A binder for the control of competence regulator ComK (YlbF/YmcA-like, from Bacillota) faces a mixed surface. The site is mostly helical, with greasy side chains lying among amides and charges, so the problem is to cover the nonpolar patches without leaving their polar neighbours unpaired.

The target sequence, possibly one domain of the protein: MKNVEYQTRQLIREIKRSNVYNQYRRLQMKIVRDVELNRRVDEFRKACFMIQNGPQAPEDMGRLEALNEEYRDILQNSDVIEFLTAEQGLALMMNRMIDQIYSSLDFDVSFLDS

The starting design, a three-helix minibinder of 71 residues: SDAERVIILILGLQFFIREVRNTKDPEEIRRAYEKLRRLFTEALGRTEDPEIRRKVEELIDQLDREYARVR

Computed backbone of the complex, before any changes:
């Protein structure tokens, strides 16, 4: 248990040294320091979430494109675009590590398929 | 624009990744995937720039891989 915990801390250290993580943190801090920009970025993300996570509707794409138009000024800000891209890259890296761990440990959950 | 449409898909994929982590209900995960897959396919149909189309195809591929991991 202590050795697994030690290696976990080393993994976290390497994640924090990665380009993906550091670009995410740098951009996050830059956005957070601009209170108005941060607020509008959060509003945009929440509005997209409500449409994409809600019940399926034929107008969904039109509503999403209308949001892009309303928030065009922040979407033309390269820091915002780079931040959203870096955030996704970090999320995908985390998911790949989780997947590698599970597949390497050969977890068999096929008994749940019935 | 084509480039702005990619941002919508990036956010959608991120929301799906979070949904998978936060729910145990396979039916909710399946419905979320099917909705996003349809939205991504519609976005691809609206995208004309060949380079941006390639990025959209990569995002669709990533969405499919994330769903395959949990179904």
């Amino acid at each position: 248990m202590k050795n697994v915990e030690y290696q976990t801390r080393q993994l976290i250290r390497e994640i924090k040294r990665s380009n993906v993580y550091n670009q995410y943190r740098r951009l996050q801090m830059k956005i957070v320091r601009d209170v108005e920009l941060n607020r509008r970025v959060d509003e945009f993300r929440k509005a997209c979430f409500m449409i994409q996570n809600g019940p399926q509707a034929p107008e969904d794409m039109g509503r999403l494109e209308a949001l892009n138009e309303e928030y065009r000024d922040i979407l033309q800000n390269s820091d915002v675009i780079e931040f959203l891209t870096a955030e996704q890259g970090l999320a995908l890296m985390m998911n790949r590590m989780i997947d590698q761990i599970y597949s390497s440990l050969d977890f068999d959950v096929s008994f749940l398929d019935s | 624009s084509d480039a702005e449409r990619v941002i919508i898909l990036i956010l959608g994929l991120q929301f799906f990744i979070r949904e998978v982590r936060n729910t145990k209900d396979p039916e909710e995960i399946r419905r979320a995937y099917e909705k996003l897959r349809r939205l991504f396919t519609e976005a691809l149909g609206r995208t004309e720039d060949p380079e941006i189309r390639r990025k959209v195809e990569e995002l669709i591929d990533q969405l499919d891989r994330e769903y395959a991991r949990v179904r």

Helix 1 of the binder lay across the site, helix 2 met the target around Q52 to E65, and helix 3 reached toward target N95 and D99. A script chose the changes, applying each set to the best sequence so far, the working design. All structures and binding effects here were computed, and however believable, none was measured.

## Step 1

I8A/Q62F was predicted to be very harmful. Binder I8, on helix 1, had rested against target L64 and N68, while Q62, on helix 3, only grazed target Q88 and L92. The variant could not be placed reliably. Alanine may have left a hollow, but the bulky phenylalanine could also have been responsible.

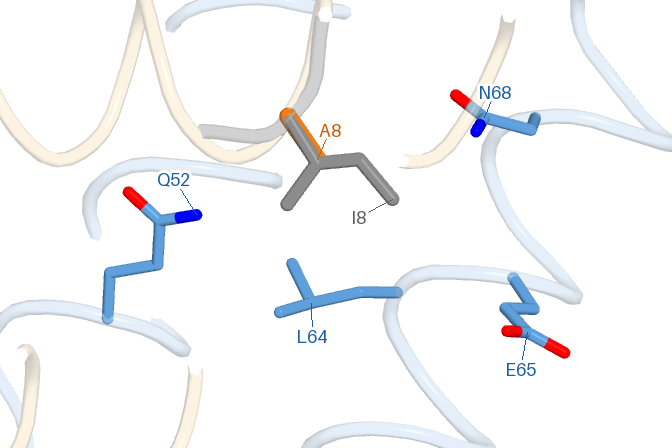
I8A laid onto the earlier design's pose near target Q52, L64, E65 and N68, with the old side chain gray, the new one orange and the target's residues blue. Dashes in these pictures mark polar contacts in a single prediction; the text follows the consensus of the predictions, so the two can differ.

## Step 2

L9F/F15W/I17L, all on helix 1, was far inferior by the score. Binder F9 gained a contact with target M61, while L17 kept target N95 but lost L92. Binder F15 had lain against target C48, F49 and Q52; tryptophan kept only F49 and reached R45 instead, hydrogen bonding to its backbone. The larger ring may have fitted poorly, though nothing isolated it.

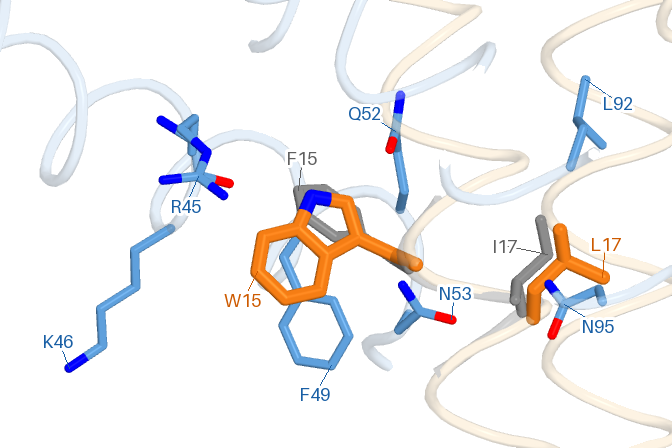
F15W and I17L with target R45, F49, Q52, L92 and N95.

## Step 3

R38N/E66S was predicted to do severe harm. Binder R38, on helix 2, had hydrogen bonded to target Q56, and E66, on helix 3, to target N95. The shorter replacements might not have spanned those gaps, but no dependable complex emerged to check this.

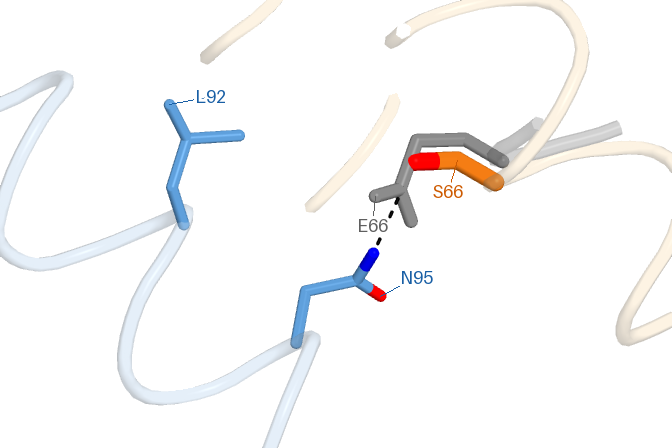
E66S beside target L92 and N95.

## Step 4

With L11I/L13P, the design was greatly inferior by the score. Binder L11 had sat against target F44 and C48, whereas L13 hardly reached the target. The binding arrangement became uncertain. Proline in the middle of helix 1 was an obvious suspect, since it breaks backbone hydrogen bonding, but isoleucine's different branching could have contributed.

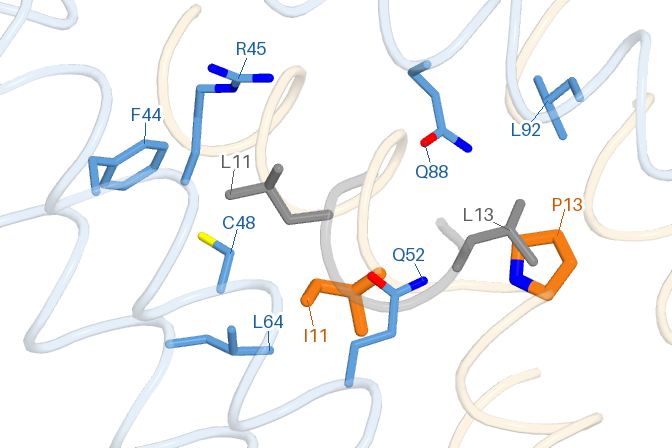
L11I and L13P with target F44, C48, Q88 and L92.

## Step 5

E4G/L9F/A43G was predicted to be very helpful and became the working design. Binder F9 settled against target M61, which leucine had not steadily reached; aromatic rings generally pair well with methionine. Glycine at binder position 4 gave up a salt bridge to target R72, while binder S1 gained a backbone hydrogen bond to target N68 and binder I8 reached target F44. Position 43, on helix 2, still only brushed target M61. Removing bulk may have let helix 1 seat better, but the credit belonged to the set, especially as L9F had also appeared in step 2.

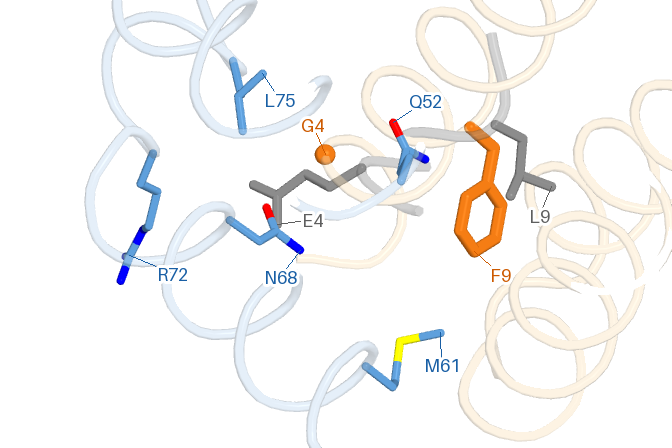
E4G and L9F with target M61, N68, R72 and L75.

## Step 6

By the score, L13K/F15W/R18H was inferior. Binder position 13 stayed peripheral. Tryptophan again lost target C48, and histidine gave up binder R18's salt bridge to target E87, along with an unfavourable approach to target R45. Both variants containing W15 had fallen behind, suggesting that phenylalanine suited this patch better.

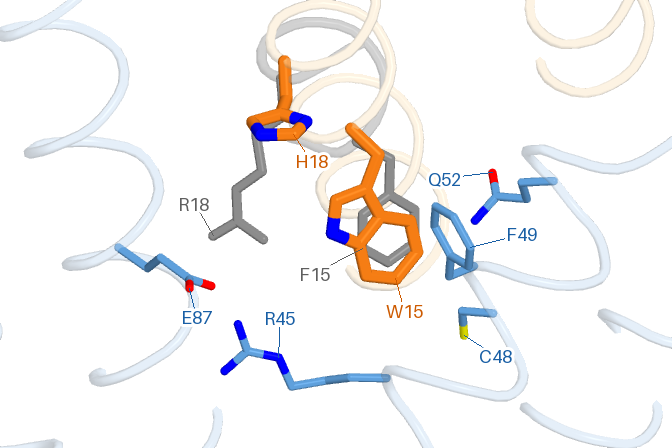
F15W and R18H with target R45, C48, F49 and E87.

## Step 7

R5L/I17L was superior by the score and was carried forward. Binder L5 surrendered arginine's salt bridge to target E65 and made little contact of its own. Binder L17 kept target L92 and N95, adding A91 and a backbone hydrogen bond involving N95, while binder R21 also leaned onto N95. Leucine plausibly filled this shallow patch better, although step 2 showed that it did not do so in every background.

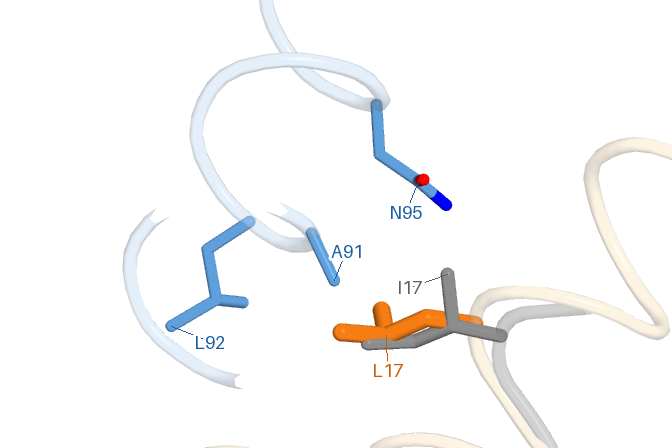
I17L against target A91, L92 and N95.

## Step 8

I8L/I10Q/E66A was predicted to be harmful. Binder L8 kept most of isoleucine's neighbours but traded target L64 for L67. Binder Q10 still touched target Q88, without the earlier backbone hydrogen bond. Alanine removed binder E66's contact with target L92 and its salt bridge to R96. Any of these could have mattered.

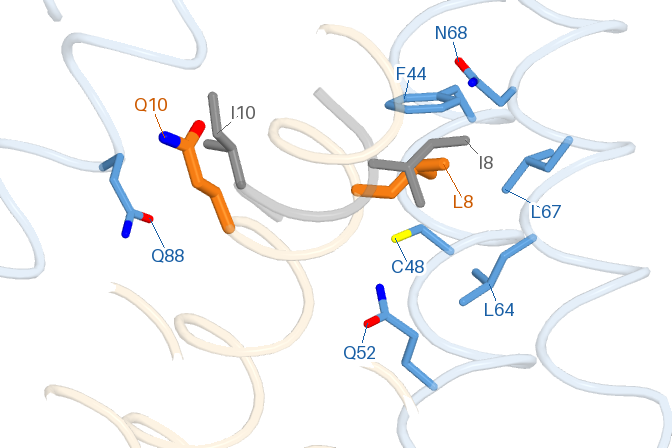
I8L and I10Q with target F44, L64, L67 and Q88.

## Step 9

A large drop followed Q14K/L39Q, which was far inferior by the score. Binder K14 formed a salt bridge with target E87 but came close to the positive R45. On helix 2, binder L39 had covered target Q52, M61 and L64; glutamine offered only a hydrogen bond to Q52. Charge repulsion and lost nonpolar cover probably outweighed the new polar pairings.

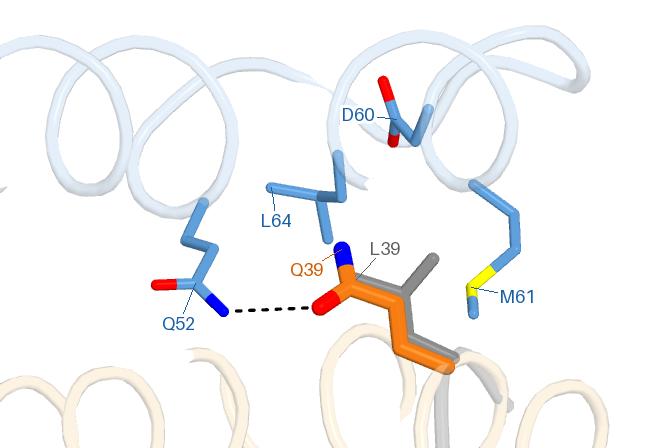
L39Q with target Q52, M61 and L64.

## Step 10

L17M/E66N was predicted to be harmless, with no clear gain, so the working design stayed. Binder M17, flexible and nonpolar, covered the same target A91, L92 and N95. Binder N66 exchanged the salt bridge to target R96 for a hydrogen bond to N95, suggesting that the charge pair was dispensable here.

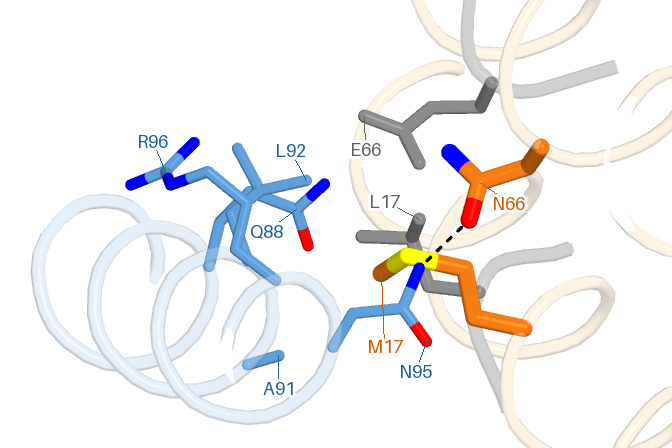
L17M and E66N with target A91, L92, N95 and R96.

## Step 11

F9I/R21N/K35V was predicted to be severely harmful. Binder F9 had touched target M61, and R21 had engaged target N95 and I98. Binder K35, on helix 2, had hydrogen bonded to the backbone of target I51, G54 and P55 and paired with D60. Valine can do neither, a likely cost, but the variant had no trustworthy placement and three interface residues had changed together.

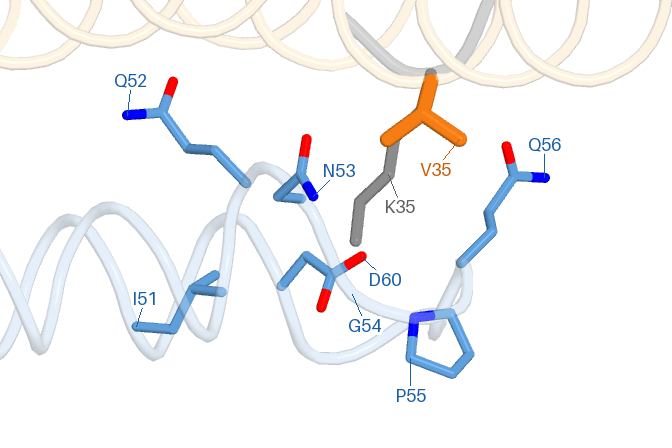
K35V laid onto the earlier design's pose near target I51, G54, P55 and D60.

## Step 12

G4N/E19H came out far inferior by the score. Binder N4 added a hydrogen bond to target N68 and contact with L75, while position 19 still barely reached target N53. The contacts did not explain so large a fall: the one loss, binder I10's backbone hydrogen bond to target Q88, had also occurred harmlessly in step 10.

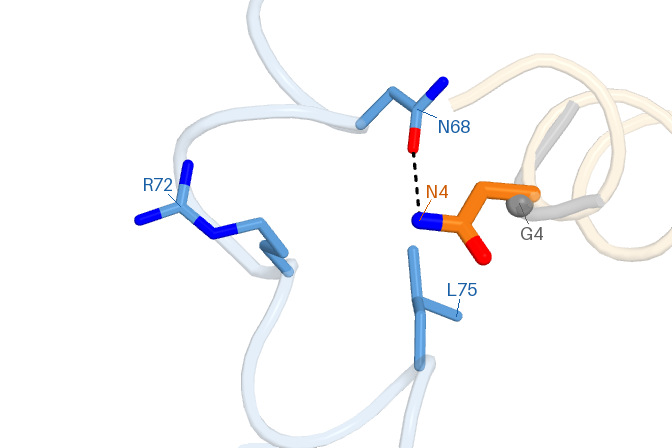
G4N with target N68, R72 and L75.

## Step 13

The prediction for L17N/R38T/E66I was that it was harmful. Binder N17 lost target A91 and L92, T38 lost the hydrogen bond to target Q56, and I66 lost target L92 and R96. Each replacement merely skimmed the surface, and asparagine seemed a poor substitute for nonpolar cover at position 17.

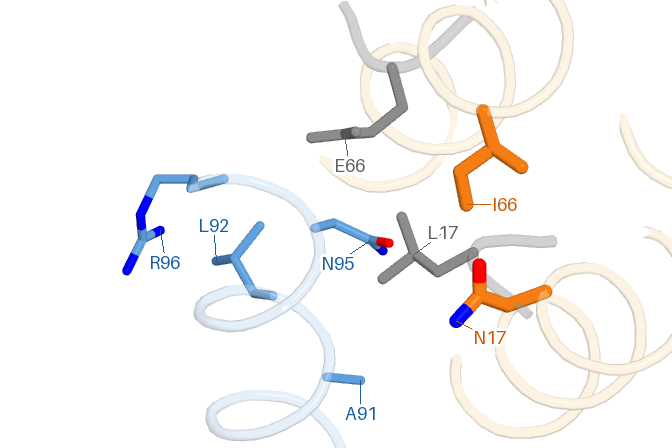
L17N and E66I with target A91, L92, N95 and R96.

## Step 14

L17F/E19L/L59A was about level by the score and was not kept. Binder F17 held target L92 and N95 but not A91. Binder positions 19 and 59, the latter on helix 3, lost only faint contacts with target N53 and Q88, which probably explained their tolerance.

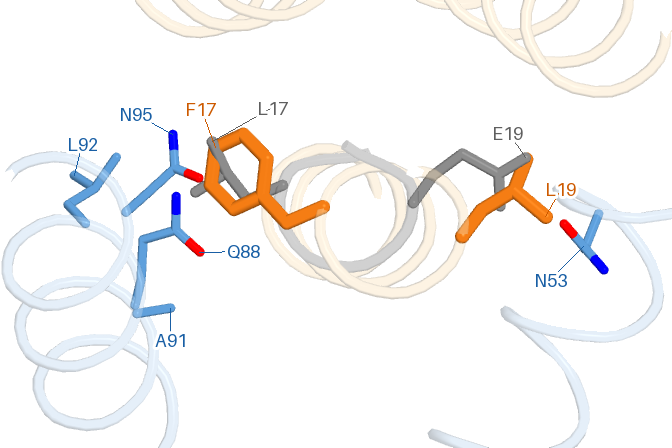
L17F and E19L with target N53, A91, L92 and N95.

## Step 15

L11Y/R69M was predicted to be harmful. Binder Y11 kept target F44, R45 and C48, reached L84, and hydrogen bonded to R45 and E87. On helix 3, methionine removed binder R69's repulsion with target R96 but also its salt bridge to D99. That loss, or a shift to accommodate tyrosine, may have outweighed the extra contacts.

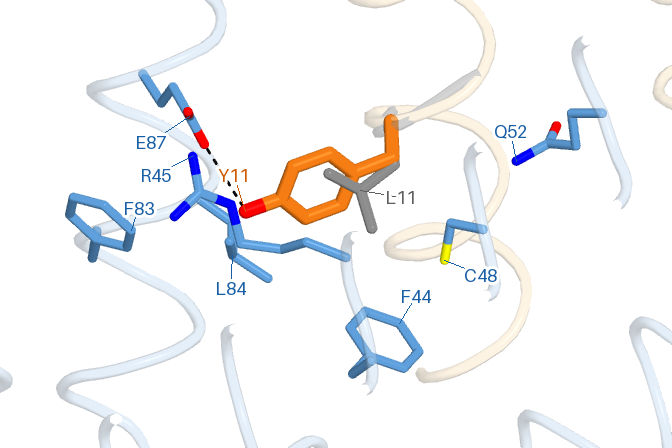
L11Y with target F44, R45, C48, L84 and E87.

## Step 16

I8M/R38Y proved inferior by the score. Binder M8 kept isoleucine's partners and added target L67, but neighbouring binder F9 lost target M61. Binder Y38 lay against target Q56 without arginine's hydrogen bond. Either change could have caused the decline.

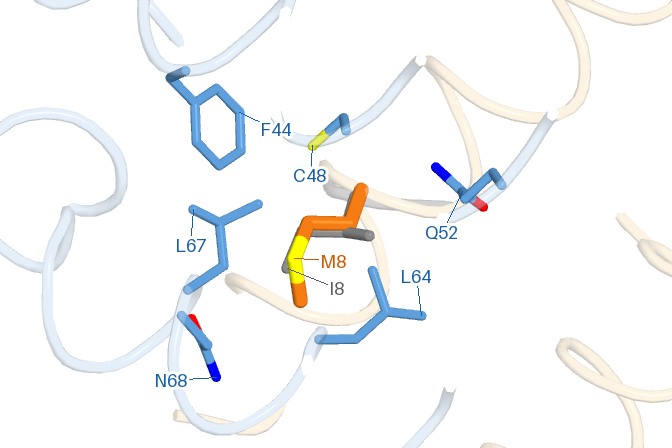
I8M with target F44, C48, L64, L67 and N68.

## Step 17

I8L/L17F was predicted to do harm. Binder L8 added target L67, and F17 covered target A91, L92 and N95, but both binder 17 and R21 lost their hydrogen bonds with N95. Since F17 had been tolerated in step 14, suspicion fell on position 8, where isoleucine's shape may have mattered more than extra reach.

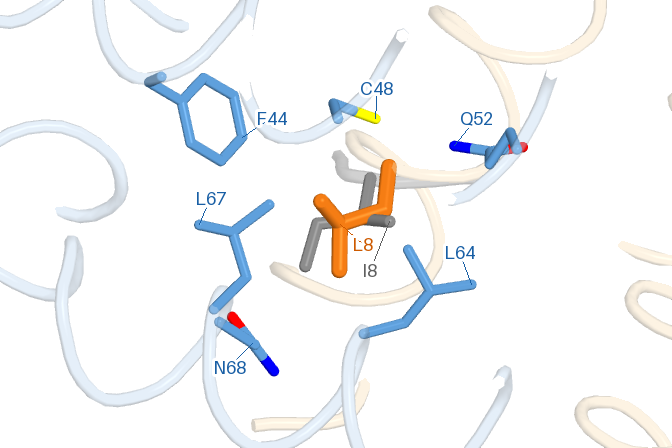
I8L with target F44, C48, L64, L67 and N68.

## Step 18

G4A/K35V/L39V was vastly inferior by the score. Binder G4 had barely met the target, but K35 had held the target loop and L39 had covered target M61 and L64. As with the earlier K35V variant, no convincing complex was found. That pointed toward the lysine without clearing the other changes.

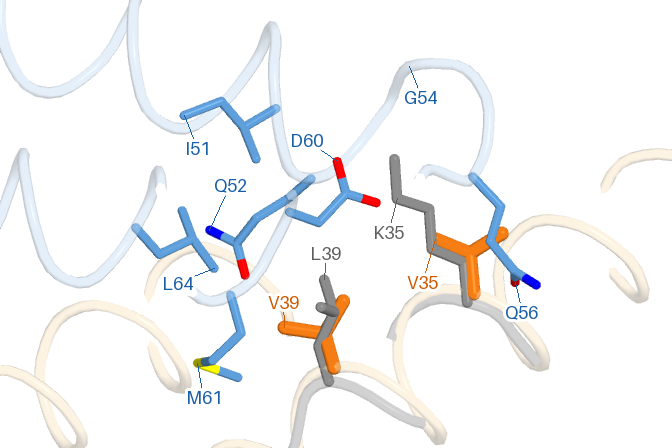
K35V and L39V laid onto the earlier design's pose near target Q52, G54, D60, M61 and L64.

## What the predictions favor

The best design came from step 7 and carried E4G/R5L/L9F/I17L/A43G. It was far superior to the start by the score, with a confidently modelled interface.

Its sequence: SDAGLVIIFILGLQFFLREVRNTKDPEEIRRAYEKLRRLFTEGLGRTEDPEIRRKVEELIDQLDREYARVR

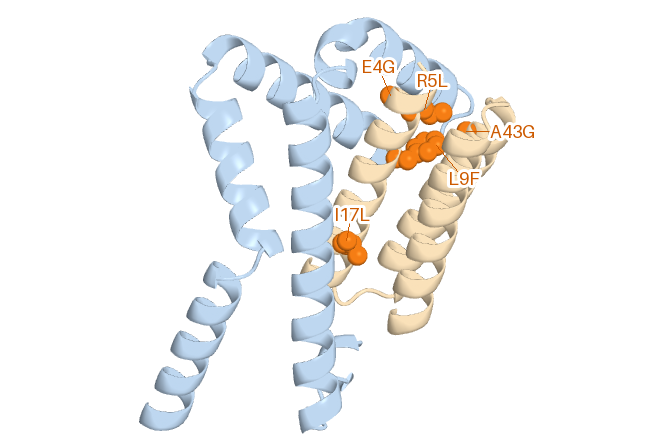
The final complex, with the target pale blue, the binder pale orange and side chains that differ from the start as orange spheres.

The predictions favored a nonpolar face on binder helix 1: I8 and L11 against target F44 and C48, F9 on M61, and F15 on C48 and F49. Binder position 17 suited leucine over target A91, L92 and N95, with methionine or phenylalanine sometimes tolerated. On helix 2, binder L39 extended the cover to target M61 and L64.

Around that face, they favored long polar side chains: binder K35 at the target loop and D60, R38 at target Q56, R21 at target N95, and R69 at target D99. Neutral binder Q14 paired with target E87 without bringing a charge near R45, and glycine was the best-placed option at binder position 4.

Because changes always came in groups, the warnings are inferences. The predictions argued against proline within binder helix 1, extra bulk at 11 or 15, replacing I8, polar residues at 17 or 39, and shortening K35. Added contacts alone did not reliably improve predicted binding.